Changing a minibinder against glutathione transferase

A phenylalanine on one of the target's helices stands out at this site, its ring meeting side chains from the first and fourth helices of the starting binder. The target is a eukaryotic glutathione transferase, and the binder is a 93-residue minibinder. Every structure and binding effect described here is predicted by computation, not measured.

Target sequence: MVLKLFGHPDSTCTKRAAVVLHEKNIPFEFHQIDFSKQEHKSPGFLEKQPFGQVPYLDDDGFIVYESRAIARYLAEKYADKGPALIPVDIKKKGLFEQAASVEVSNFDAFAAPAVWEKVFKPFYGLTTDEEALKKHLTSLEAKLDVYDKILGKQKYLAGDEVTLADLFHLSYGALLPAVGSNAIQDRPNVARWFNDISERPAWKAIKDGIKPISA

Starting binder: GKHLKALLKLIDELIKLFKDPSELEEVRAQVQEILDKAEGGEDDEKLREMLRKAIRHVEDVYDRKAGNNKKKRAAFADVYAAMVAIAVLGVSQ

Computed backbone of the complex, before any changes:
Amino acid sequence: MVLKLFGHPDSTCTKRAAVVLHEKNIPFEFHQIDFSKQEHKSPGFLEKQPFGQVPYLDDDGFIVYESRAIARYLAEKYADKGPALIPVDIKKKGLFEQAASVEVSNFDAFAAPAVWEKVFKPFYGLTTDEEALKKHLTSLEAKLDVYDKILGKQKYLAGDEVTLADLFHLSYGALLPAVGSNAIQDRPNVARWFNDISERPAWKAIKDGIKPISA
Amino acid sequence: GKHLKALLKLIDELIKLFKDPSELEEVRAQVQEILDKAEGGEDDEKLREMLRKAIRHVEDVYDRKAGNNKKKRAAFADVYAAMVAIAVLGVSQ
């Protein structure tokens, strides 16, 4: 009966799902996957998440993976708990989906490869491609200039209320200093917005480790 | 491990950039303790918890002390990147 989140407490995608569990105060167990033992590539794991990636959610035998899909599943299943995070009104929901697509194409598309180049490649003995890193960060800065204009006209990316589209930025956004970028803090409206979502109790509860919630 | 030793060297380079490096010396001590306990066979998850504390400490120092100094930002980024990679991929390696 208790939800089980399978992931790693330091994984950006695991944090993207875990923050929703905390926003809605949903009871769950956290089951940590051991990357050093290649558990995510084991046959048993691959039956649940065929790409060998974390996280996945187990809802009493119903498996869903992809952190953004998990987030939507949780927001809808527990619509009556905590903040809605997905608007009910069809036009506001349209703007939410617009903002969520913006996160994938204009933020994640540049932040994730930058983190790969700077943070993880060297651990594997590979050399950071400094030209690629610079291109990713330059592209990200250009996109965040557009974010700054949007956020100068409205409180959150989809309107006046926080949605999953905002929260999807937390994990990679928090890692930008690790790739040598101050792009968020250099843009006043982006900084205001990111600091606002970063101060949410749900993010604080999971940013330094995934705390389970007891039934 | 070798990754924690490399991290200590990166912290030493960062310390050199500050007139008052006292908070960064505290971070160095945190990482040195993690290394000592790792070599003594401490549990991997306990080591990761200690490292997450050190990461939060570095983040706090960065937010207050890095400013717009390009050289300090780059040195903080190197330290922070190494800490994150170790936390995710393995403290004992």

Each variant is made from, and compared with, the current lead, initially the starting binder.

Q: Consider Q93F, at the binder's tail, where glutamine grazes target Ser36 and Phe123. Does it raise, lower or preserve predicted binding?

A: It lowers it, so Gln93 stays. The new ring finds no lasting partner. Binder Tyr80 also loses its hydrogen bond to the target's Ala174 backbone, and binder Ala81 leaves target Ala178, which may explain the decline.

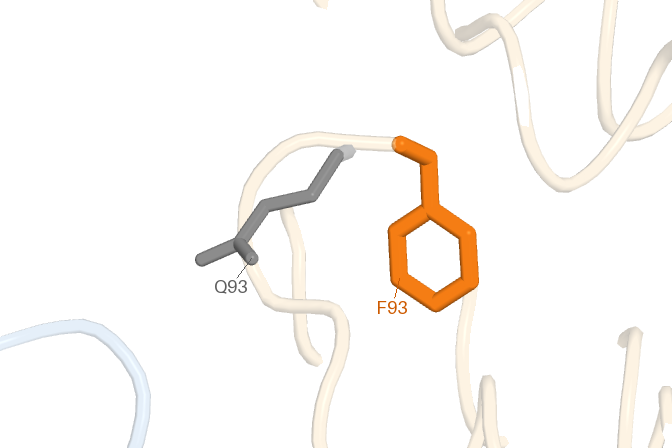
Q93F, with the old binder overlaid on the new pose, the old side chain gray and the new orange; target residues, blue in close-ups, are too distant to appear. Dashes in these pictures mark polar contacts in a single prediction; a bond that most other predictions lack is treated as absent in the text.

Q: Binder Ile86, on helix 4, rests against target Phe123. How does I86R change predicted affinity?

A: It lowers it sharply, and Ile86 stays. Arginine still touches Phe123, but binder Tyr62 leaves target Pro177, and hydrogen bonds vanish from binder Tyr80 to target Ala174 and from the binder's Val88 backbone to target His8. A charged group probably suits this hydrophobic patch poorly.

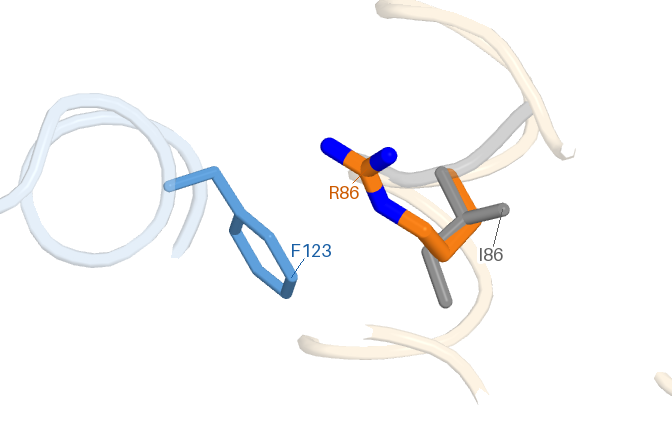
I86R beside target Phe123.

Q: Binder Arg52 touches target Pro9 and forms a salt bridge with Asp10, while binder Arg56 pairs with target Asp208. Binder Ala85 lies against target Val119 and Phe123, and binder Ala87 skims target His8 and Asp10. If I introduce R52I/R56A/A85I/A87Y, does predicted binding go down?

A: Yes, steeply, and none of these changes is kept. No reliable bound arrangement emerges. Lost salt bridges or added bulk on helix 4 could be responsible, but this variant cannot separate them.

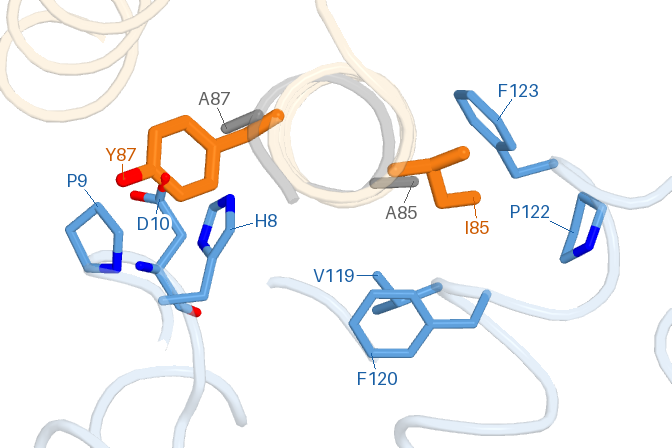
A85I/A87Y overlaid on the earlier pose, with target residues including His8, Asp10, Val119 and Phe123.

Q: Could A87L, replacing the alanine that skims target His8 and Asp10, boost predicted binding?

A: Yes, and this variant becomes the current lead. Leu87 settles against Asp10, and binder Arg52 now reaches target Asp208 and hydrogen-bonds to its backbone. Leucine probably fills space that alanine leaves empty. The gain comes even though binder Tyr62 leaves target Pro177 and binder Tyr80 loses its hydrogen bond.

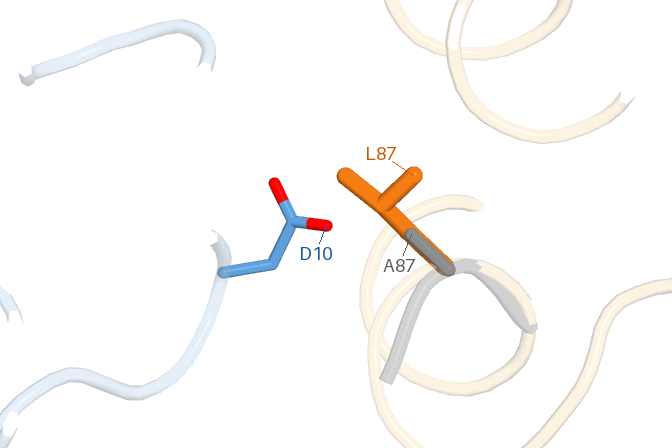
A87L beside target Asp10.

Q: Binder Arg52 links target Asp10 and Asp208, and binder Leu87 touches Asp10. Binder Leu89 nestles among target Phe120, Phe123 and Tyr124, while binder Gly90, in the following loop, grazes Phe123. Is there any predicted binding penalty from R52Q/L87F/L89R/G90Y?

A: Yes, a heavy one, so the current lead stands. The binder cannot be placed with confidence. Removing a salt bridge and putting charge among aromatic rings are plausible causes, though neither is isolated.

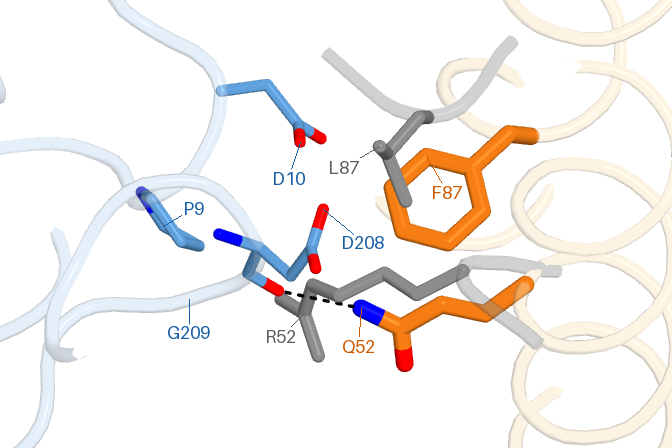
R52Q/L87F with target Pro9, Asp10, Asp208 and Gly209.

Q: Consider E45D/R73K/D78Y/L89F. Binder Glu45 and Arg73 lightly touch target Gln32 and Asn182, respectively. Binder Asp78 forms a salt bridge with target Lys118, and binder Leu89 meets the target's aromatic cluster. Does this set raise, lower or preserve predicted binding?

A: It lowers it greatly and is discarded. The complex is too uncertain to read contacts from. Tyrosine cannot supply Asp78's negative charge, which may matter, but the other changes could contribute too.

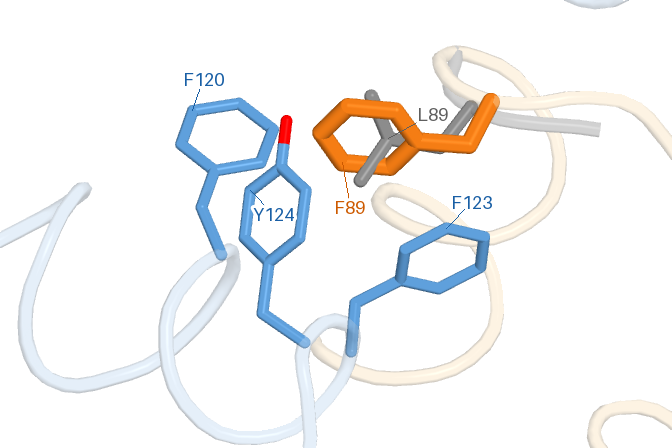
L89F with target Phe120, Phe123 and Tyr124.

Q: Binder Leu35, on helix 2, has no persistent contact with the target. How does L35K change predicted affinity?

A: It leaves it about unchanged and is not carried forward. Lysine also stays clear of the target, which probably explains the indifference.

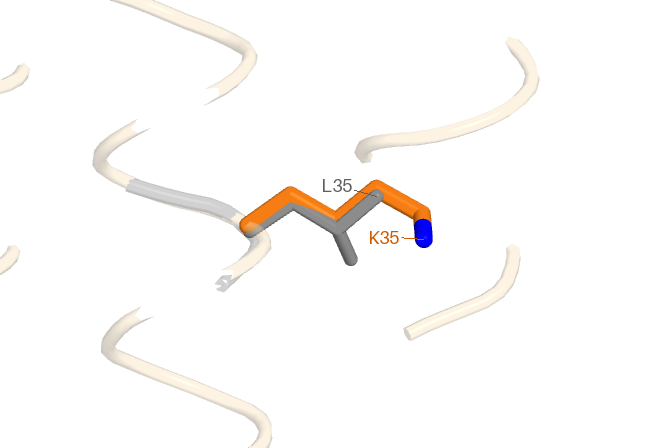
L35K, with no target residue near enough to draw.

Q: Binder Leu87 rests against target Asp10. If I introduce L87Y, does predicted binding go down?

A: Yes, it drops a long way, and Leu87 stays. No convincing complex forms. Since leucine outperforms both alanine and tyrosine, the space seems to fit a medium aliphatic side chain but not a long, rigid aromatic one.

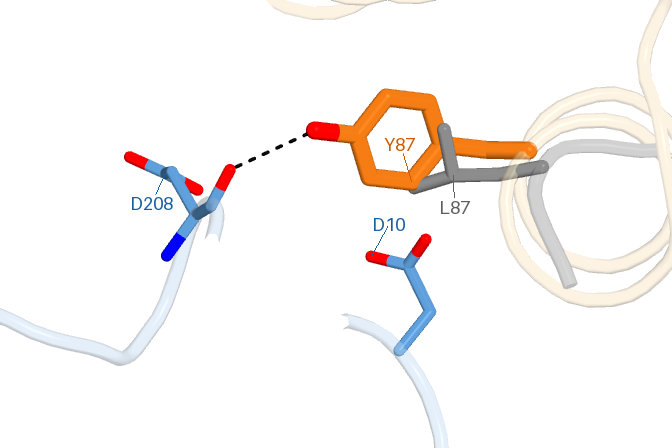
L87Y with target Asp10 and Asp208.

Q: Binder Tyr80, on helix 4, lies against target Pro177 and Ala178. Could Y80F boost predicted binding?

A: Yes, and it joins A87L in the current lead. Phenylalanine keeps those contacts, and binder Tyr62 returns to target Pro177. Tyr80's hydrogen bond is already absent in the preceding lead, so the change probably removes an unpartnered hydroxyl from a nonpolar surface.

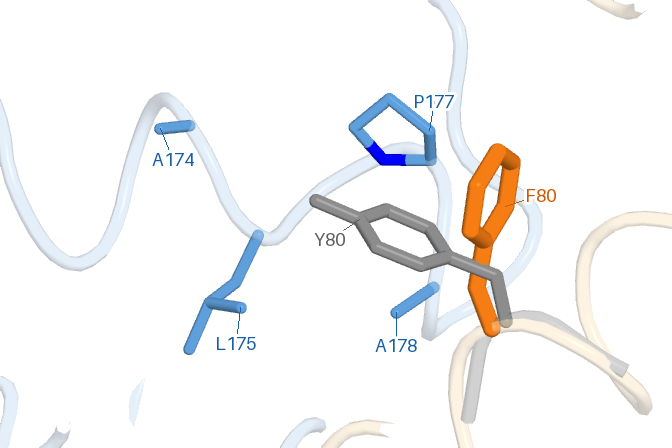
Y80F with target Ala174, Leu175, Pro177 and Ala178.

Q: Binder Glu45 grazes target Gln32, and binder Ala85 meets target Val119 and Phe123. Binder Leu87 touches target Asp10, and binder Gln93 skims target Ser36 and Phe123. Is there any predicted binding penalty from E45D/A85G/L87V/Q93Y?

A: Yes, so the current lead remains. Asp45 hydrogen-bonds to Gln32, Val87 still touches Asp10, and Tyr93 lies against Phe123 and hydrogen-bonds to its backbone. However, Gly85 makes only faint contact, and binder Tyr62 and Leu89 lose target Pro177 and Tyr124, respectively. Thinner packing and glycine's tendency to loosen helices may outweigh the new bonds.

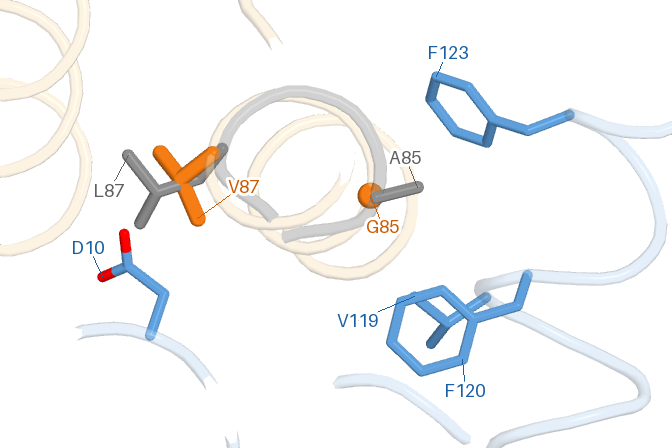
A85G/L87V with target Asp10, Val119, Phe120 and Phe123.

Q: Consider L10K/A66G/F80L/I86L. Binder Leu10, on helix 1, and Ala66, on helix 3, lack lasting target contacts. Binder Phe80 covers target Pro177 and Ala178, while binder Ile86 now only brushes target Phe123. Does this set raise, lower or preserve predicted binding?

A: It raises it, and all four changes enter the current lead. Leu80 keeps the same partners, and Leu86 sits more fully against Phe123. Binder Tyr62 gains a hydrogen bond to target Asn182, and binder Arg73 reaches target Gly180. The leucines may fit these surfaces better, but no single change can claim the gain.

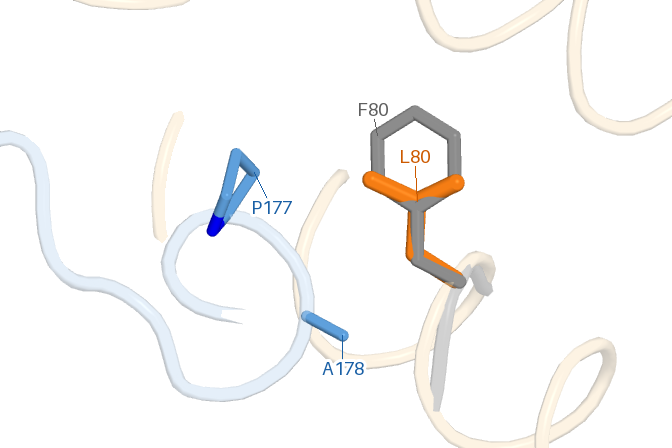
F80L with target Pro177 and Ala178.

Q: Binder Arg48 hydrogen-bonds to target His8, and binder Asn68, in a loop, grazes target Asn182. Binder Ala81 sits against target Lys118 and Val119, and binder Leu89 against the aromatic cluster. How does R48Q/N68S/A81I/L89D change predicted affinity?

A: It lowers it severely, and the set is dropped. No dependable binding position is found. Crowding at position 81 or a carboxylate among aromatic rings could be at fault.

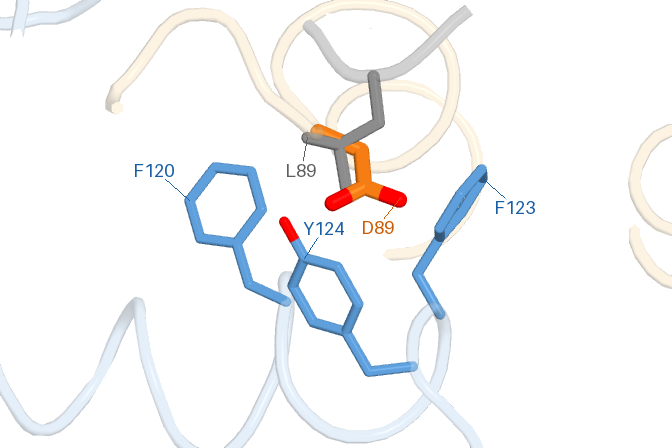
L89D overlaid on the earlier pose, with target Phe120, Phe123 and Tyr124.

Q: Binder Ala77 skims target Lys118 and the stretch from Pro177 to Gly180. Binder Val88 touches target Asp10, Phe35 and Phe120, its backbone bonding to His8. Binder Ala81 and Leu89 have the partners just described. If I introduce A77W/A81L/V88F/L89F, does predicted binding go down?

A: Yes, drastically, and the current lead is retained. The binder's placement becomes uncertain. Every change enlarges a side chain on helix 4, so together they probably overfill the interface.

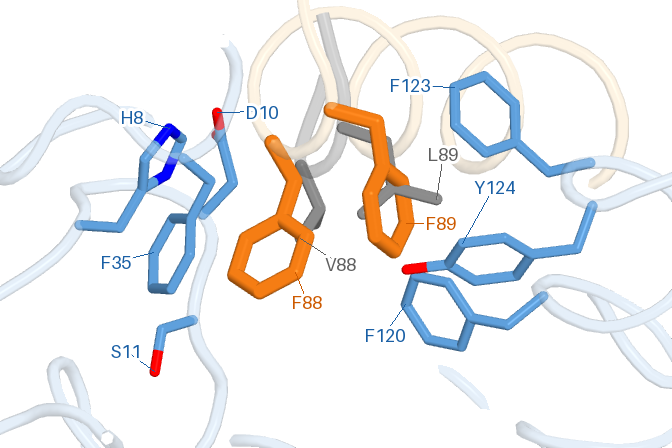
V88F/L89F with target residues including His8, Phe35, Phe120, Phe123 and Tyr124.

Q: Binder Asp78, on helix 4, pairs with target Lys118. Could D78V boost predicted binding?

A: No, it reduces it, and Asp78 stays. Valine only brushes Lys118, and binder Tyr62 loses its hydrogen bond to target Asn182. The missing charge pair is the likeliest cause.

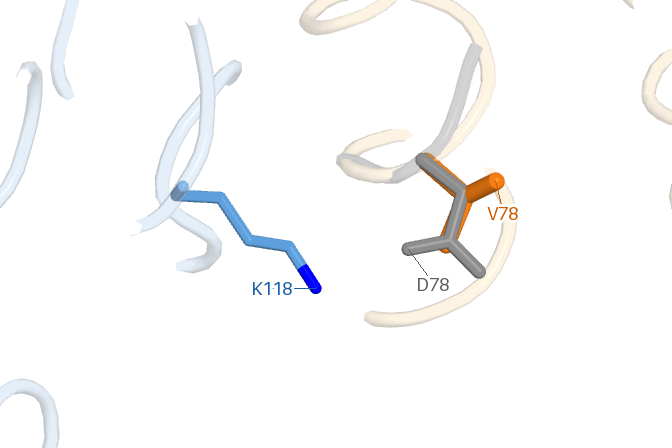
D78V beside target Lys118.

Q: Binder Leu89 ends helix 4 against target Phe120, Phe123 and Tyr124. Is there any predicted binding penalty from L89G?

A: Essentially none, and no bonus either, so Leu89 stays. Glycine merely grazes Phe123, while binder Arg48 gains a salt bridge to target Asp10. That may compensate, or leucine may contribute less than its contacts suggest.

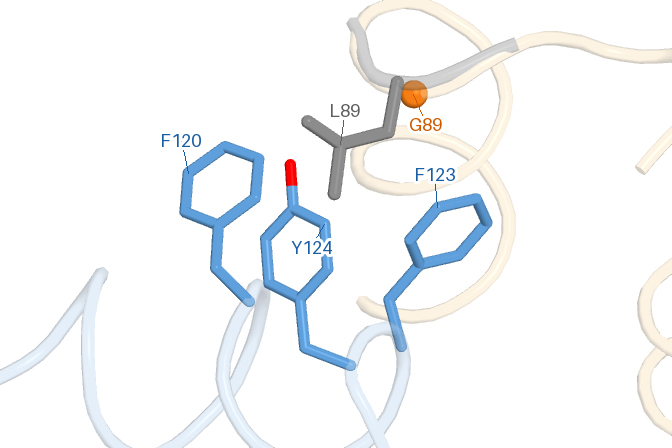
L89G with target Phe120, Phe123 and Tyr124.

Q: Consider M50L, on binder helix 3, where methionine makes no sustained target contact. Does it raise, lower or preserve predicted binding?

A: It roughly preserves it and is not adopted. Leucine does not engage the target either, and is probably an adequate hydrophobic substitute.

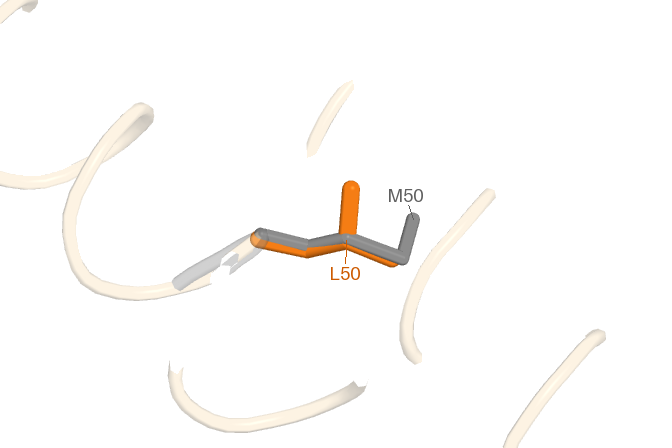
M50L, with no target residue near enough to draw.

The best design overall carries L10K/A66G/Y80L/I86L/A87L. It is predicted to bind far better than the starting binder, and its interface is modelled with confidence.

Final binder: GKHLKALLKKIDELIKLFKDPSELEEVRAQVQEILDKAEGGEDDEKLREMLRKAIRHVEDVYDRKGGNNKKKRAAFADVLAAMVALLVLGVSQ

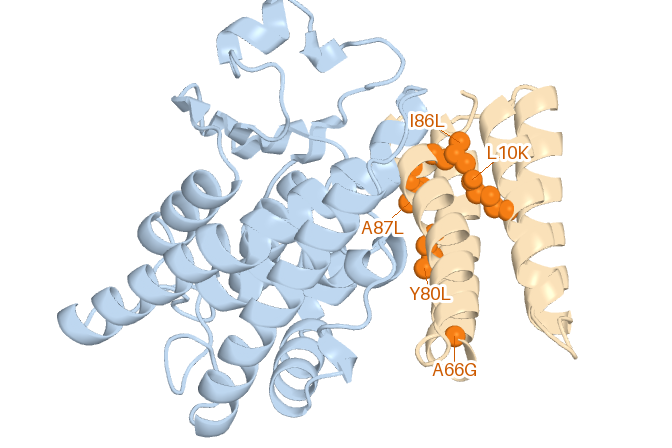
The whole final complex, with the target pale blue, the binder pale orange and side chains that differ from the start as orange spheres.

The predictions favor a binder whose helix 4 presents small and medium nonpolar side chains. Leucine at binder position 87, against target Asp10, has direct support from single changes. Position 80 favors a nonpolar group over target Pro177 and Ala178, as does position 86 beside target Phe123. Leucine serves at both, though it is tested only in combination. Binder Ala81, Val84 and Ala85 gather around target Val119, and binder Val88 reaches target Phe35 and Phe120, but their individual requirements are not isolated. Binder Leu89, despite its aromatic neighbors, can shrink to glycine at little predicted cost.

Around this face, the predictions favor complementary charges, most clearly binder Asp78 opposite target Lys118. The best design also keeps Arg52 and Arg56 on helix 3, opposite target Asp10 and Asp208. The predictions argue against arginine at binder position 86, tyrosine at 87, phenylalanine at 93, losing the acid at 78, and enlarging several contact residues on helix 4 at once.